The target is a MarR family transcriptional regulator from Hylemonella gracilis. The site is mostly helical, with contributions from a loop and a strand, and the binder is a nanobody.

Target sequence: MPPAEQAFELIHAIMHLHRAQQLRGLPEGPSELSHMEGKALGFIARHPGATQSELVTRSRRDKAQIARLIGHLRERGLIETQVDAQDRRSQRLQLSAAGQRLHETQQERWRKLARQGMASLSAEENRLLVALLQKVEQSLREDADTGNA

Starting nanobody: QVQLQESGGGLVQAGGSLRLSCAASGRTFSIYAYGWFRQAPGKEREFVATIDRDDDYTYYTDSVKGRFTISRDNAKNTVYLQMNSLKPDDTAVYYCAALVSLFGNRRRPDNYAYWGQGTQVTVSS

Co-folded model of the target and the binder:
């Protein structure tokens, strides 16, 4: 098998293993985050003050699904909402203190799993891997922009 | 590694328009999210706008929503900030920045590793 094809097969296998590790680390019970709740908290953490309408647009999910998700996160005390002054049918979203702490805990767990998965590589090997992966990502993004020709 | 250079600043009357450009050098332009920040004299650097890497999601501070538009042109390795209906309160040095943290708060300057030198925008009343 050519090295380039082998590299892509390994990338797929690694991402599958990484996702399985993330799922095994999730606690059970109603106090824990579902996959969609985690994605929503991440979006809000990156974009404090973003509106519920912006989350609907970005997620490509219907408004009713997003409304239920936001309601559940608010009910759990993980987000705060305010009526958007420019669109009273939409809400501005930010993490509560509890939501911020939970998000940070999840991010630290994810970073720890990544460090463990890379533990066999030296610091120099890790830097090289990052540079190589960035080249591949850039090439794929350029192809997506122009390669439908 | 990306190097950023802003241009397009200047003096403009209130109500006028300017378009800022941020030229990025390097082959990795499209893998970063980009932001515009501004700093008025005596104030801390504040977030203006960001454009995400994956879906070109744009996000703005409230005071510029509806007036400013961030965009990018991957073919030209350039990020833009179209500024319309300018107000004297928009007077500042405007900085382009590239986001290193894939998961970090886009409003925080410390999540951005690469910065341009800034371009002055002055809006007279």
């Amino acid at each position: 098998m050519p090295p380039a094809e082998q590299a892509f097969e390994l990338i797929h296998a690694i991402m599958h293993l990484h996702r399985a590790q993330q799922l095994r680390g999730l606690p059970e019970g109603p106090s824990e985050l579902s996959h969609m709740e985690g994605k929503a908290l991440g979006f809000i953490a990156r974009h404090p003050g973003a509106t519920q309408s912006e989350l609907v647009t970005r997620s490509r999910r219907d408004k009713a699904q997003i409304a239920r998700l936001i309601g559940h996160l608010r009910e759990r005390g993980l987000i705060e909402t305010q009526v958007d002054a420019q669109d009273r049918r939409s809400q501005r979203l930010q993490l509560s203190a509890a939501g911020q702490r939970l998000h940070e805990t999840q991010q630290e767990r994810w970073r720890k799993l990544a460090r463990q998965g890379m533990a066999s590589l030296s610091a120099e090997e890790n830097r090289l891997l990052v540079a190589l992966l960035q080249k591949v990502e850039q090439s794929l993004r350029e192809d997506a922009d122009t390669g439908n020709a | 590694q990306v190097q950023l250079q802003e241009s397009g600043g200047g003096l403009v009357q209130a109500g006028g328009s300017l378009r800022l450009s941020c030229a990025a050098s390097g082959r990795t332009f499209s893998i970063y999210a980009y932001g515009w920040f501004r700093q008025a004299p005596g104030k801390e650097r504040e977030f203006v706008a960001t454009i995400d890497r994956d879906d070109d999601y744009t996000y703005y501070t409230d005071s510029v929503k509806g007036r400013f538009t961030i965009s990018r042109d991957n073919a030209k390795n350039t990020v833009y900030l179209q500024m319309n209906s300018l107000k004297p309160d928009d007077t500042a040095v405007y900085y382009c920045a590239a986001l290193v943290s894939l998961f970090g708060n886009r409003r925080r300057p410390d999540n951005y590793a690469y910065w341009g030198q800034g371009t002055q925008v002055t809006v007279s009343s």

In the starting model, the binder's CDR1 lies against target Gln134, Glu137, Gln138 and Arg141. CDR2 reaches from that helix to target Phe43, His47, Glu54 and Arg58, while CDR3 meets target Arg46, Pro48 and Trp110. All structures and effects here are computed: a predicted interface, rather than an experiment, decides each outcome. Each candidate is compared with the parent sequence, the best design up to that point.

What does Ile31Ser do in CDR1? It is expected to enhance affinity. Isoleucine rests against target Gln134 and Glu137, whereas serine hydrogen-bonds to Glu137. A small hydroxyl probably suits this polar helix face better than a branched hydrocarbon, although a few contacts elsewhere are lost. This candidate becomes the parent sequence.

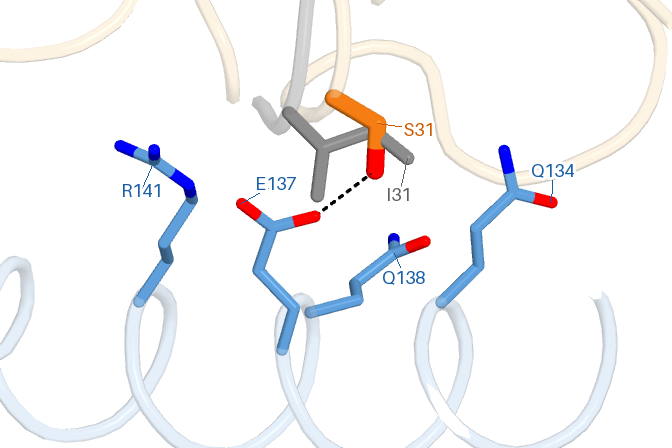
Ile31Ser beside target Gln134, Glu137, Gln138 and Arg141, with the old side chain gray, the new one orange and target residues blue. Only one of the repeated predictions is pictured each time, with dashes for its possible hydrogen bonds; the text follows the consensus of the predictions, so the two can differ.

How does Arg106Asp/Arg107Val fare in CDR3? It underperforms severely in silico. Binder Arg106 lies against target Arg46, their backbones hydrogen-bonded, and binder Arg107 touches target Pro48. The candidate cannot be placed reliably on the target, so its new contacts are unknown, and this pair alone does not show which substitution matters.

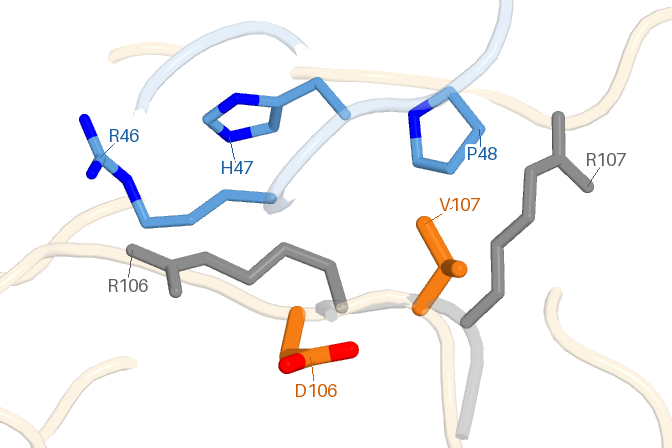
Arg106Asp/Arg107Val laid onto the parent's pose, near target Arg46, His47 and Pro48.

What happens with Arg106Asp alone? It is predicted to be strongly deleterious. Aspartate might seem a better neighbour for the positive target Arg46 than another arginine, yet no dependable binding pose emerges. Arginine's long side chain may provide packing that matters more than the charge repulsion.

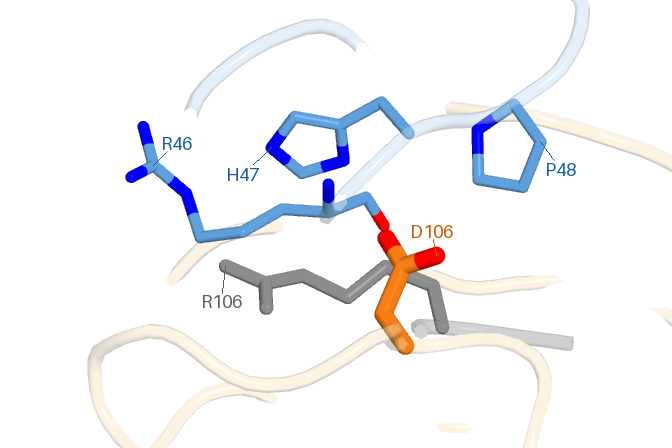
Arg106Asp with target Arg46, His47 and Pro48.

What is the effect of Asp52Glu/Tyr57Phe in CDR2? The pair outperforms the parent sequence in silico. Binder position 52 trades a salt bridge with target Arg58 for a hydrogen bond to target His47. Binder Phe57 loses tyrosine's hydrogen bond to target Glu54 but sits against that residue, while still touching Phe43, His47 and Arg58. The ring therefore seems more important than its hydroxyl, though neither substitution can be credited separately. Both are carried forward.

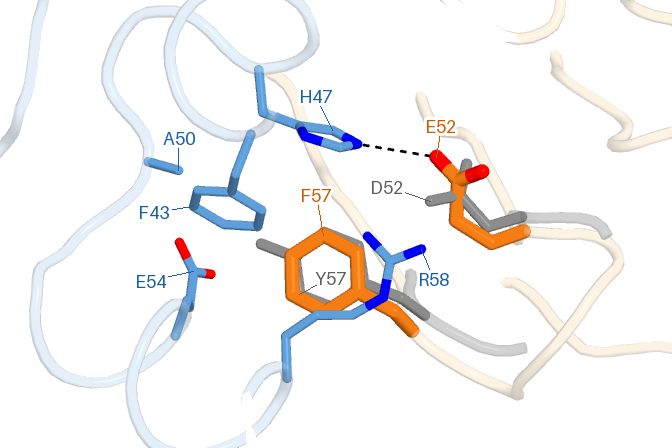
Asp52Glu/Tyr57Phe among target Phe43, His47, Glu54 and Arg58.

How does Asp55Leu/Phe57Leu compare in the same loop? It is expected to reduce affinity sharply. In the parent, binder Asp55 forms a salt bridge with target Arg58, and binder Phe57 nestles among target Phe43, His47, Glu54 and Arg58. The candidate has no trustworthy pose. Leucine supplies neither a charge nor a flat ring, and either loss could be responsible.

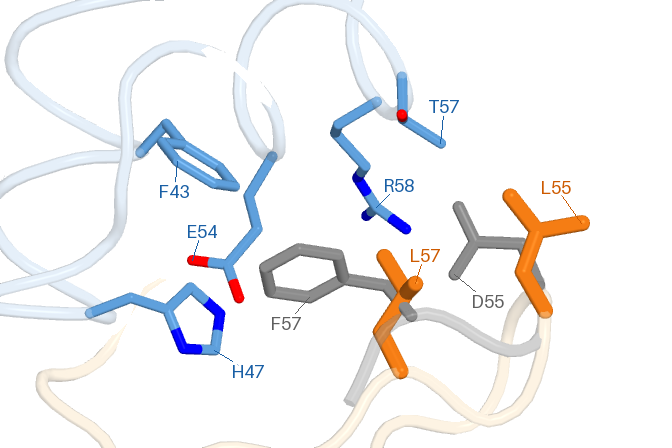
Asp55Leu/Phe57Leu with target Phe43, His47, Glu54 and Arg58.

What follows from Ser30Pro/Phe57Gln, spanning CDR1 and CDR2? The prediction is deleterious. Binder position 30 only grazes the target as either serine or proline. Binder Gln57 gives up the ring's packing and merely brushes target Thr57, while binder Tyr59 loses its hold on target Pro48. The missing ring is a plausible cause, but proline's backbone constraint could contribute.

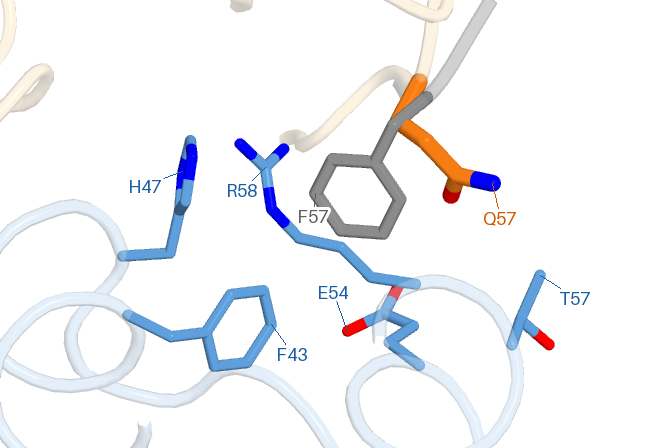
Phe57Gln with target Phe43, His47, Glu54, Thr57 and Arg58.

Does Ser30Asn/Tyr59Lys, also in CDR1 and CDR2, help or hurt? It underperforms in silico. Binder Asn30 gains backbone hydrogen bonds with target Gln138 and Arg141, and binder Lys59 forms a salt bridge with target Glu54. Lysine still touches target His47, but tyrosine's packing against Pro48 and Ala50 and its hydrogen bond to the Pro48 backbone disappear. The new polar contacts apparently do not make up for that fit against the loop.

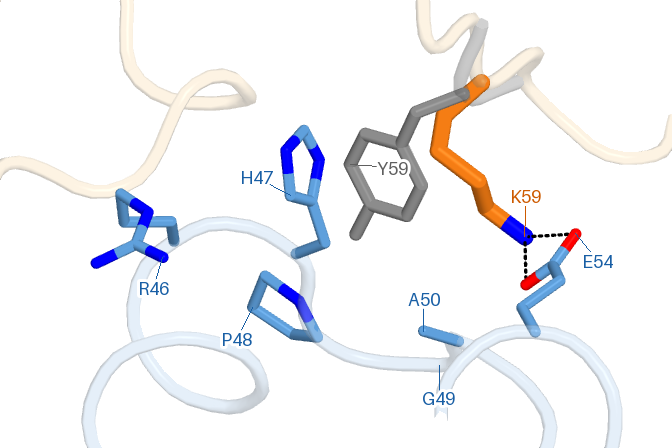
Tyr59Lys near target His47, Pro48, Ala50 and Glu54.

What does Arg106Asp/Arg107Gly do in CDR3? A large reduction in affinity is expected. The parent's arginines contact target Arg46 and, lightly, Pro48, whereas the candidate's placement is too uncertain to interpret. Glycine may loosen the loop, but Arg106Asp already produces a large predicted loss by itself.

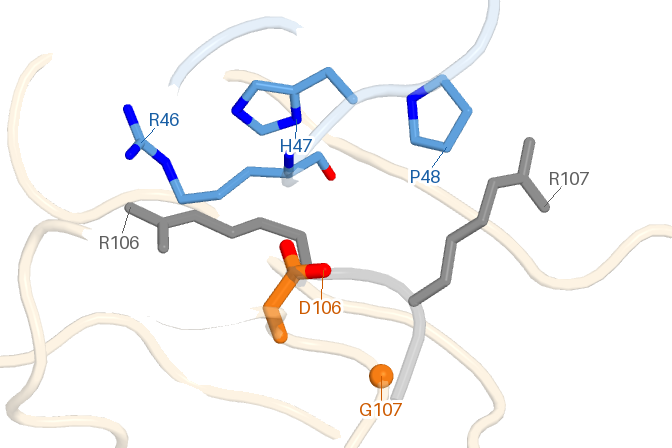
Arg106Asp/Arg107Gly beside target Arg46, His47 and Pro48.

How does Tyr59Val fare in CDR2? This single substitution is predicted to be deleterious. Valine keeps contact with target His47 but loses Pro48, Ala50 and the hydrogen bond to the Pro48 backbone. Small gains by binder Arg106 and Arg107 do not compensate, suggesting that tyrosine's reach, ring or hydroxyl is useful here.

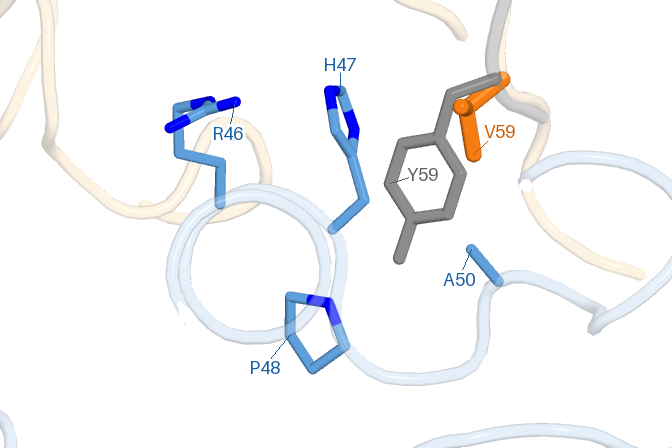
Tyr59Val with target His47, Pro48 and Ala50.

What about Tyr32Gln/Tyr59Asn, in CDR1 and CDR2? The pair is expected to reduce affinity. Binder position 32 loses only a faint contact with target Gln134. Binder Asn59 skims target His47, Pro48 and Ala50, where tyrosine packs and hydrogen-bonds. Asparagine is probably too short to do the same, although an effect from position 32 cannot be excluded.

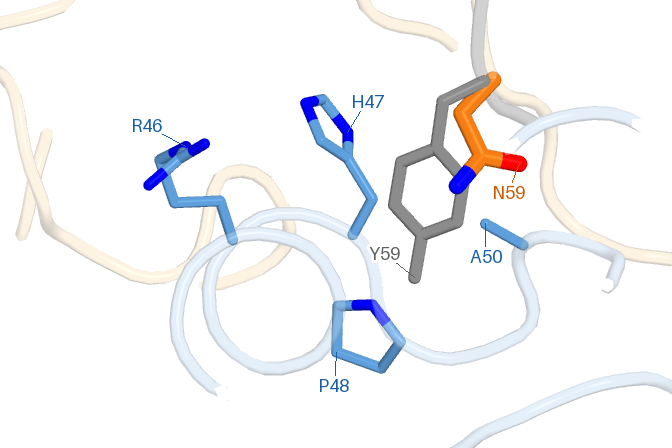
Tyr59Asn near target His47, Pro48 and Ala50.

How does Thr28Ser/Arg106Asp, in CDR1 and CDR3, compare? It underperforms by a wide margin in silico. Binder Ser28 turns threonine's glancing contacts into packing with target Gln134 and a backbone hydrogen bond with Gln138. Binder Asp106 retains the backbone bond to target Arg46 and adds a hydrogen bond to His47. These contacts do not explain the result, though it matches the other candidates containing Asp106.

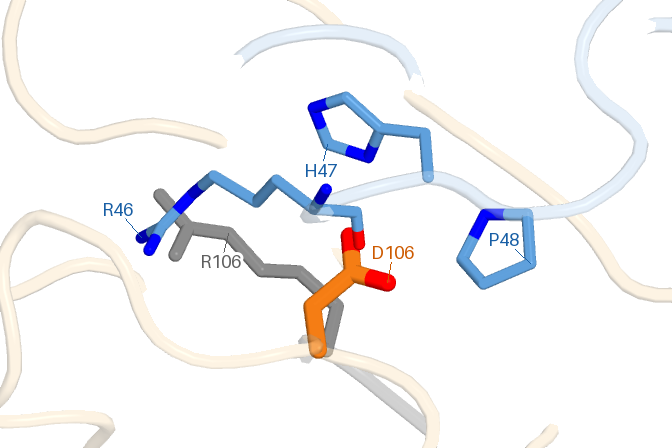
Arg106Asp alongside target Arg46, His47 and Pro48.

What is the effect of Ser31Tyr/Asn105Met, in those same loops? The pair is predicted to be highly deleterious. In the parent, binder Ser31 touches target Gln134 and binder Asn105 touches target Pro48, but the candidate finds no convincing pose. Tyrosine might crowd the helix, or methionine might fit poorly at the loop; the two effects cannot be separated.

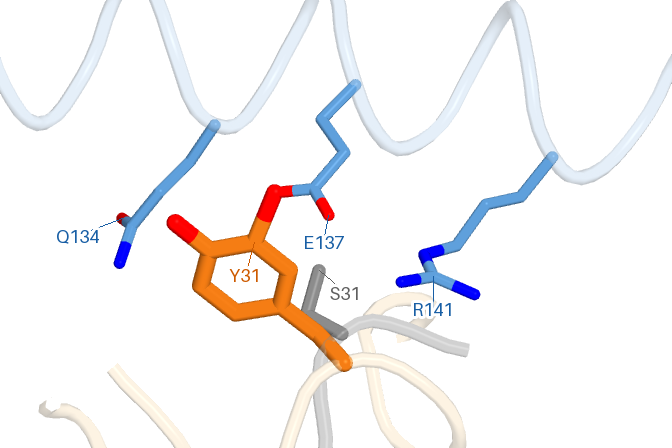
Ser31Tyr beside target Gln134, Glu137 and Arg141.

What happens with Leu99Ile/Leu102Lys in CDR3? It is predicted to be beneficial. Binder position 99 has no consistent target contact before or after. Binder Leu102 only brushes target Arg46, whereas Lys102 makes a backbone hydrogen bond with it and lies against target Trp110. Lysine's long, positively tipped chain may suit that aromatic ring, although isoleucine could also help by shaping the loop. Both substitutions enter the parent sequence.

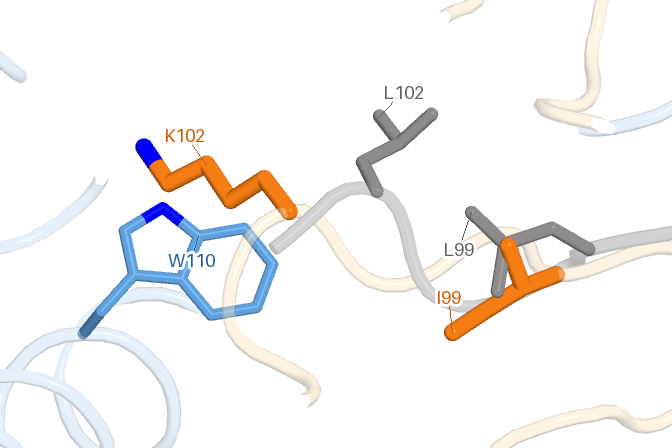
Leu99Ile/Leu102Lys with target Trp110.

Does Tyr59Ser/Lys102Thr, in CDR2 and CDR3, help or hurt? Reduced affinity is expected. Binder Ser59 hardly reaches target His47 and loses tyrosine's packing and hydrogen bond at target Pro48. Binder Thr102 lacks lysine's contacts with target Arg46 and Trp110. Both shorter side chains withdraw from the target, so either may contribute.

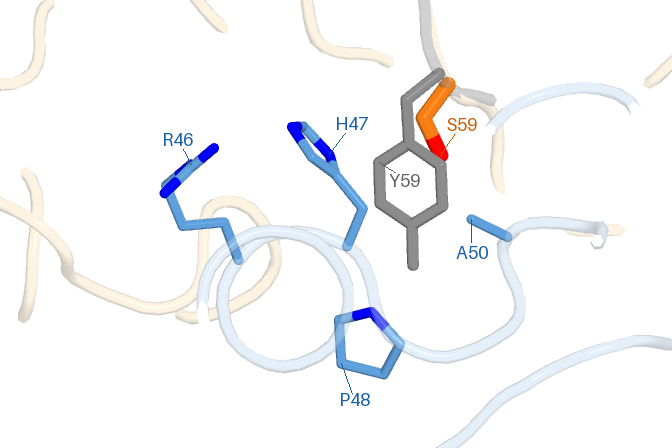
Tyr59Ser with target His47, Pro48 and Ala50.

How does Phe29Arg/Asn105Phe fare in CDR1 and CDR3? In silico, it greatly underperforms the parent sequence. Binder Phe29 has only marginal contact with target Gln138, and binder Asn105 rests on target Pro48. With no reliable pose for the candidate, explanations are tentative: arginine may disturb the fold of CDR1, or phenylalanine may be too bulky beside Pro48.

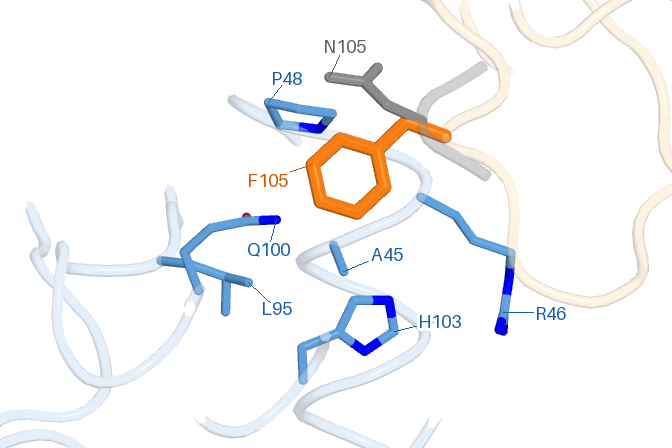
Asn105Phe laid onto the parent's pose, near target Ala45, Arg46, Pro48 and His103.

What does Phe57Leu/Tyr59Phe do in CDR2? It is expected to reduce affinity substantially. Binder Leu57 keeps only target Arg58 from the ring's former neighbours. Binder Phe59, lacking a hydroxyl, leaves target Pro48 and settles against Phe43, His47 and Glu54, while binder Lys102 loses target Arg46 and Trp110. The remaining ring may be shifting into vacated space and disturbing the wider interface, but neither substitution is tested alone.

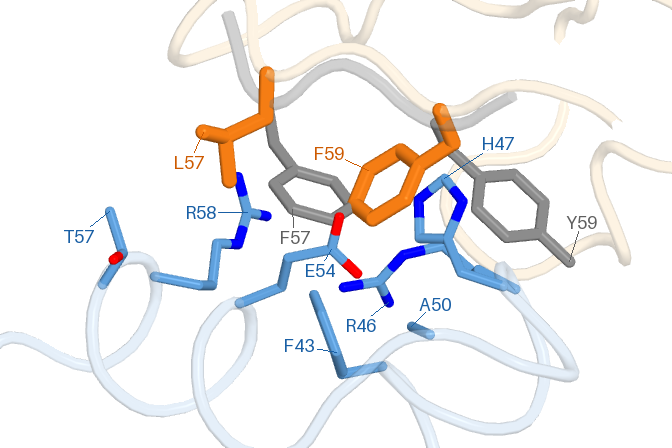
Phe57Leu/Tyr59Phe among target Phe43, His47, Glu54 and Arg58.

The best design overall carries Ile31Ser/Asp52Glu/Tyr57Phe/Leu99Ile/Leu102Lys. It far outperforms the starting nanobody in silico, and its interface is predicted with moderate confidence.

Final sequence: QVQLQESGGGLVQAGGSLRLSCAASGRTFSSYAYGWFRQAPGKEREFVATIERDDDFTYYTDSVKGRFTISRDNAKNTVYLQMNSLKPDDTAVYYCAAIVSKFGNRRRPDNYAYWGQGTQVTVSS

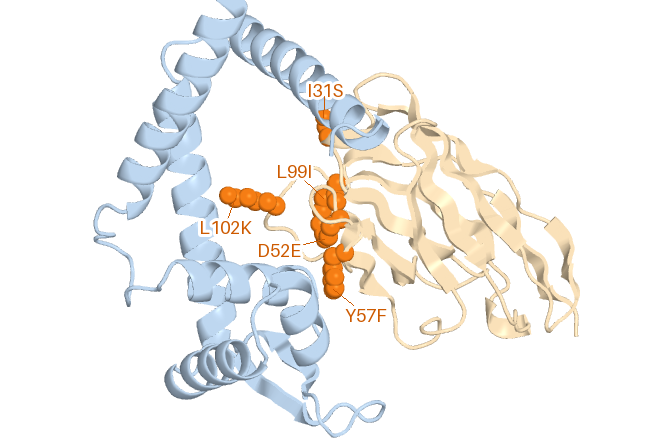
The whole final complex, with the target pale blue, the binder pale orange and side chains that differ from the start as orange spheres.

For this target, the predictions favor two aromatic residues in the binder's CDR2: Phe57 among target Phe43, His47, Glu54 and Arg58, and Tyr59 reaching the backbone of target Pro48. Around them, binder Glu52 hydrogen-bonds to target His47, and binder Arg53, Asp54 and Asp55 pair with target Glu137, Arg141 and Arg58, respectively, though the individual value of these links is untested. In CDR1, the predictions favor a small polar serine at position 31, facing target Glu137. In CDR3, the preferred design has Lys102, introduced together with Ile99, joining Phe103 against target Trp110, and it keeps Arg106 beside target Arg46 despite their like charges.

The clearest things to avoid in the binder are aspartate at 106 and replacement of Tyr59. Non-aromatic residues at 57 and larger hydrophobic residues at 105 are also disfavored, although that evidence comes only from paired substitutions.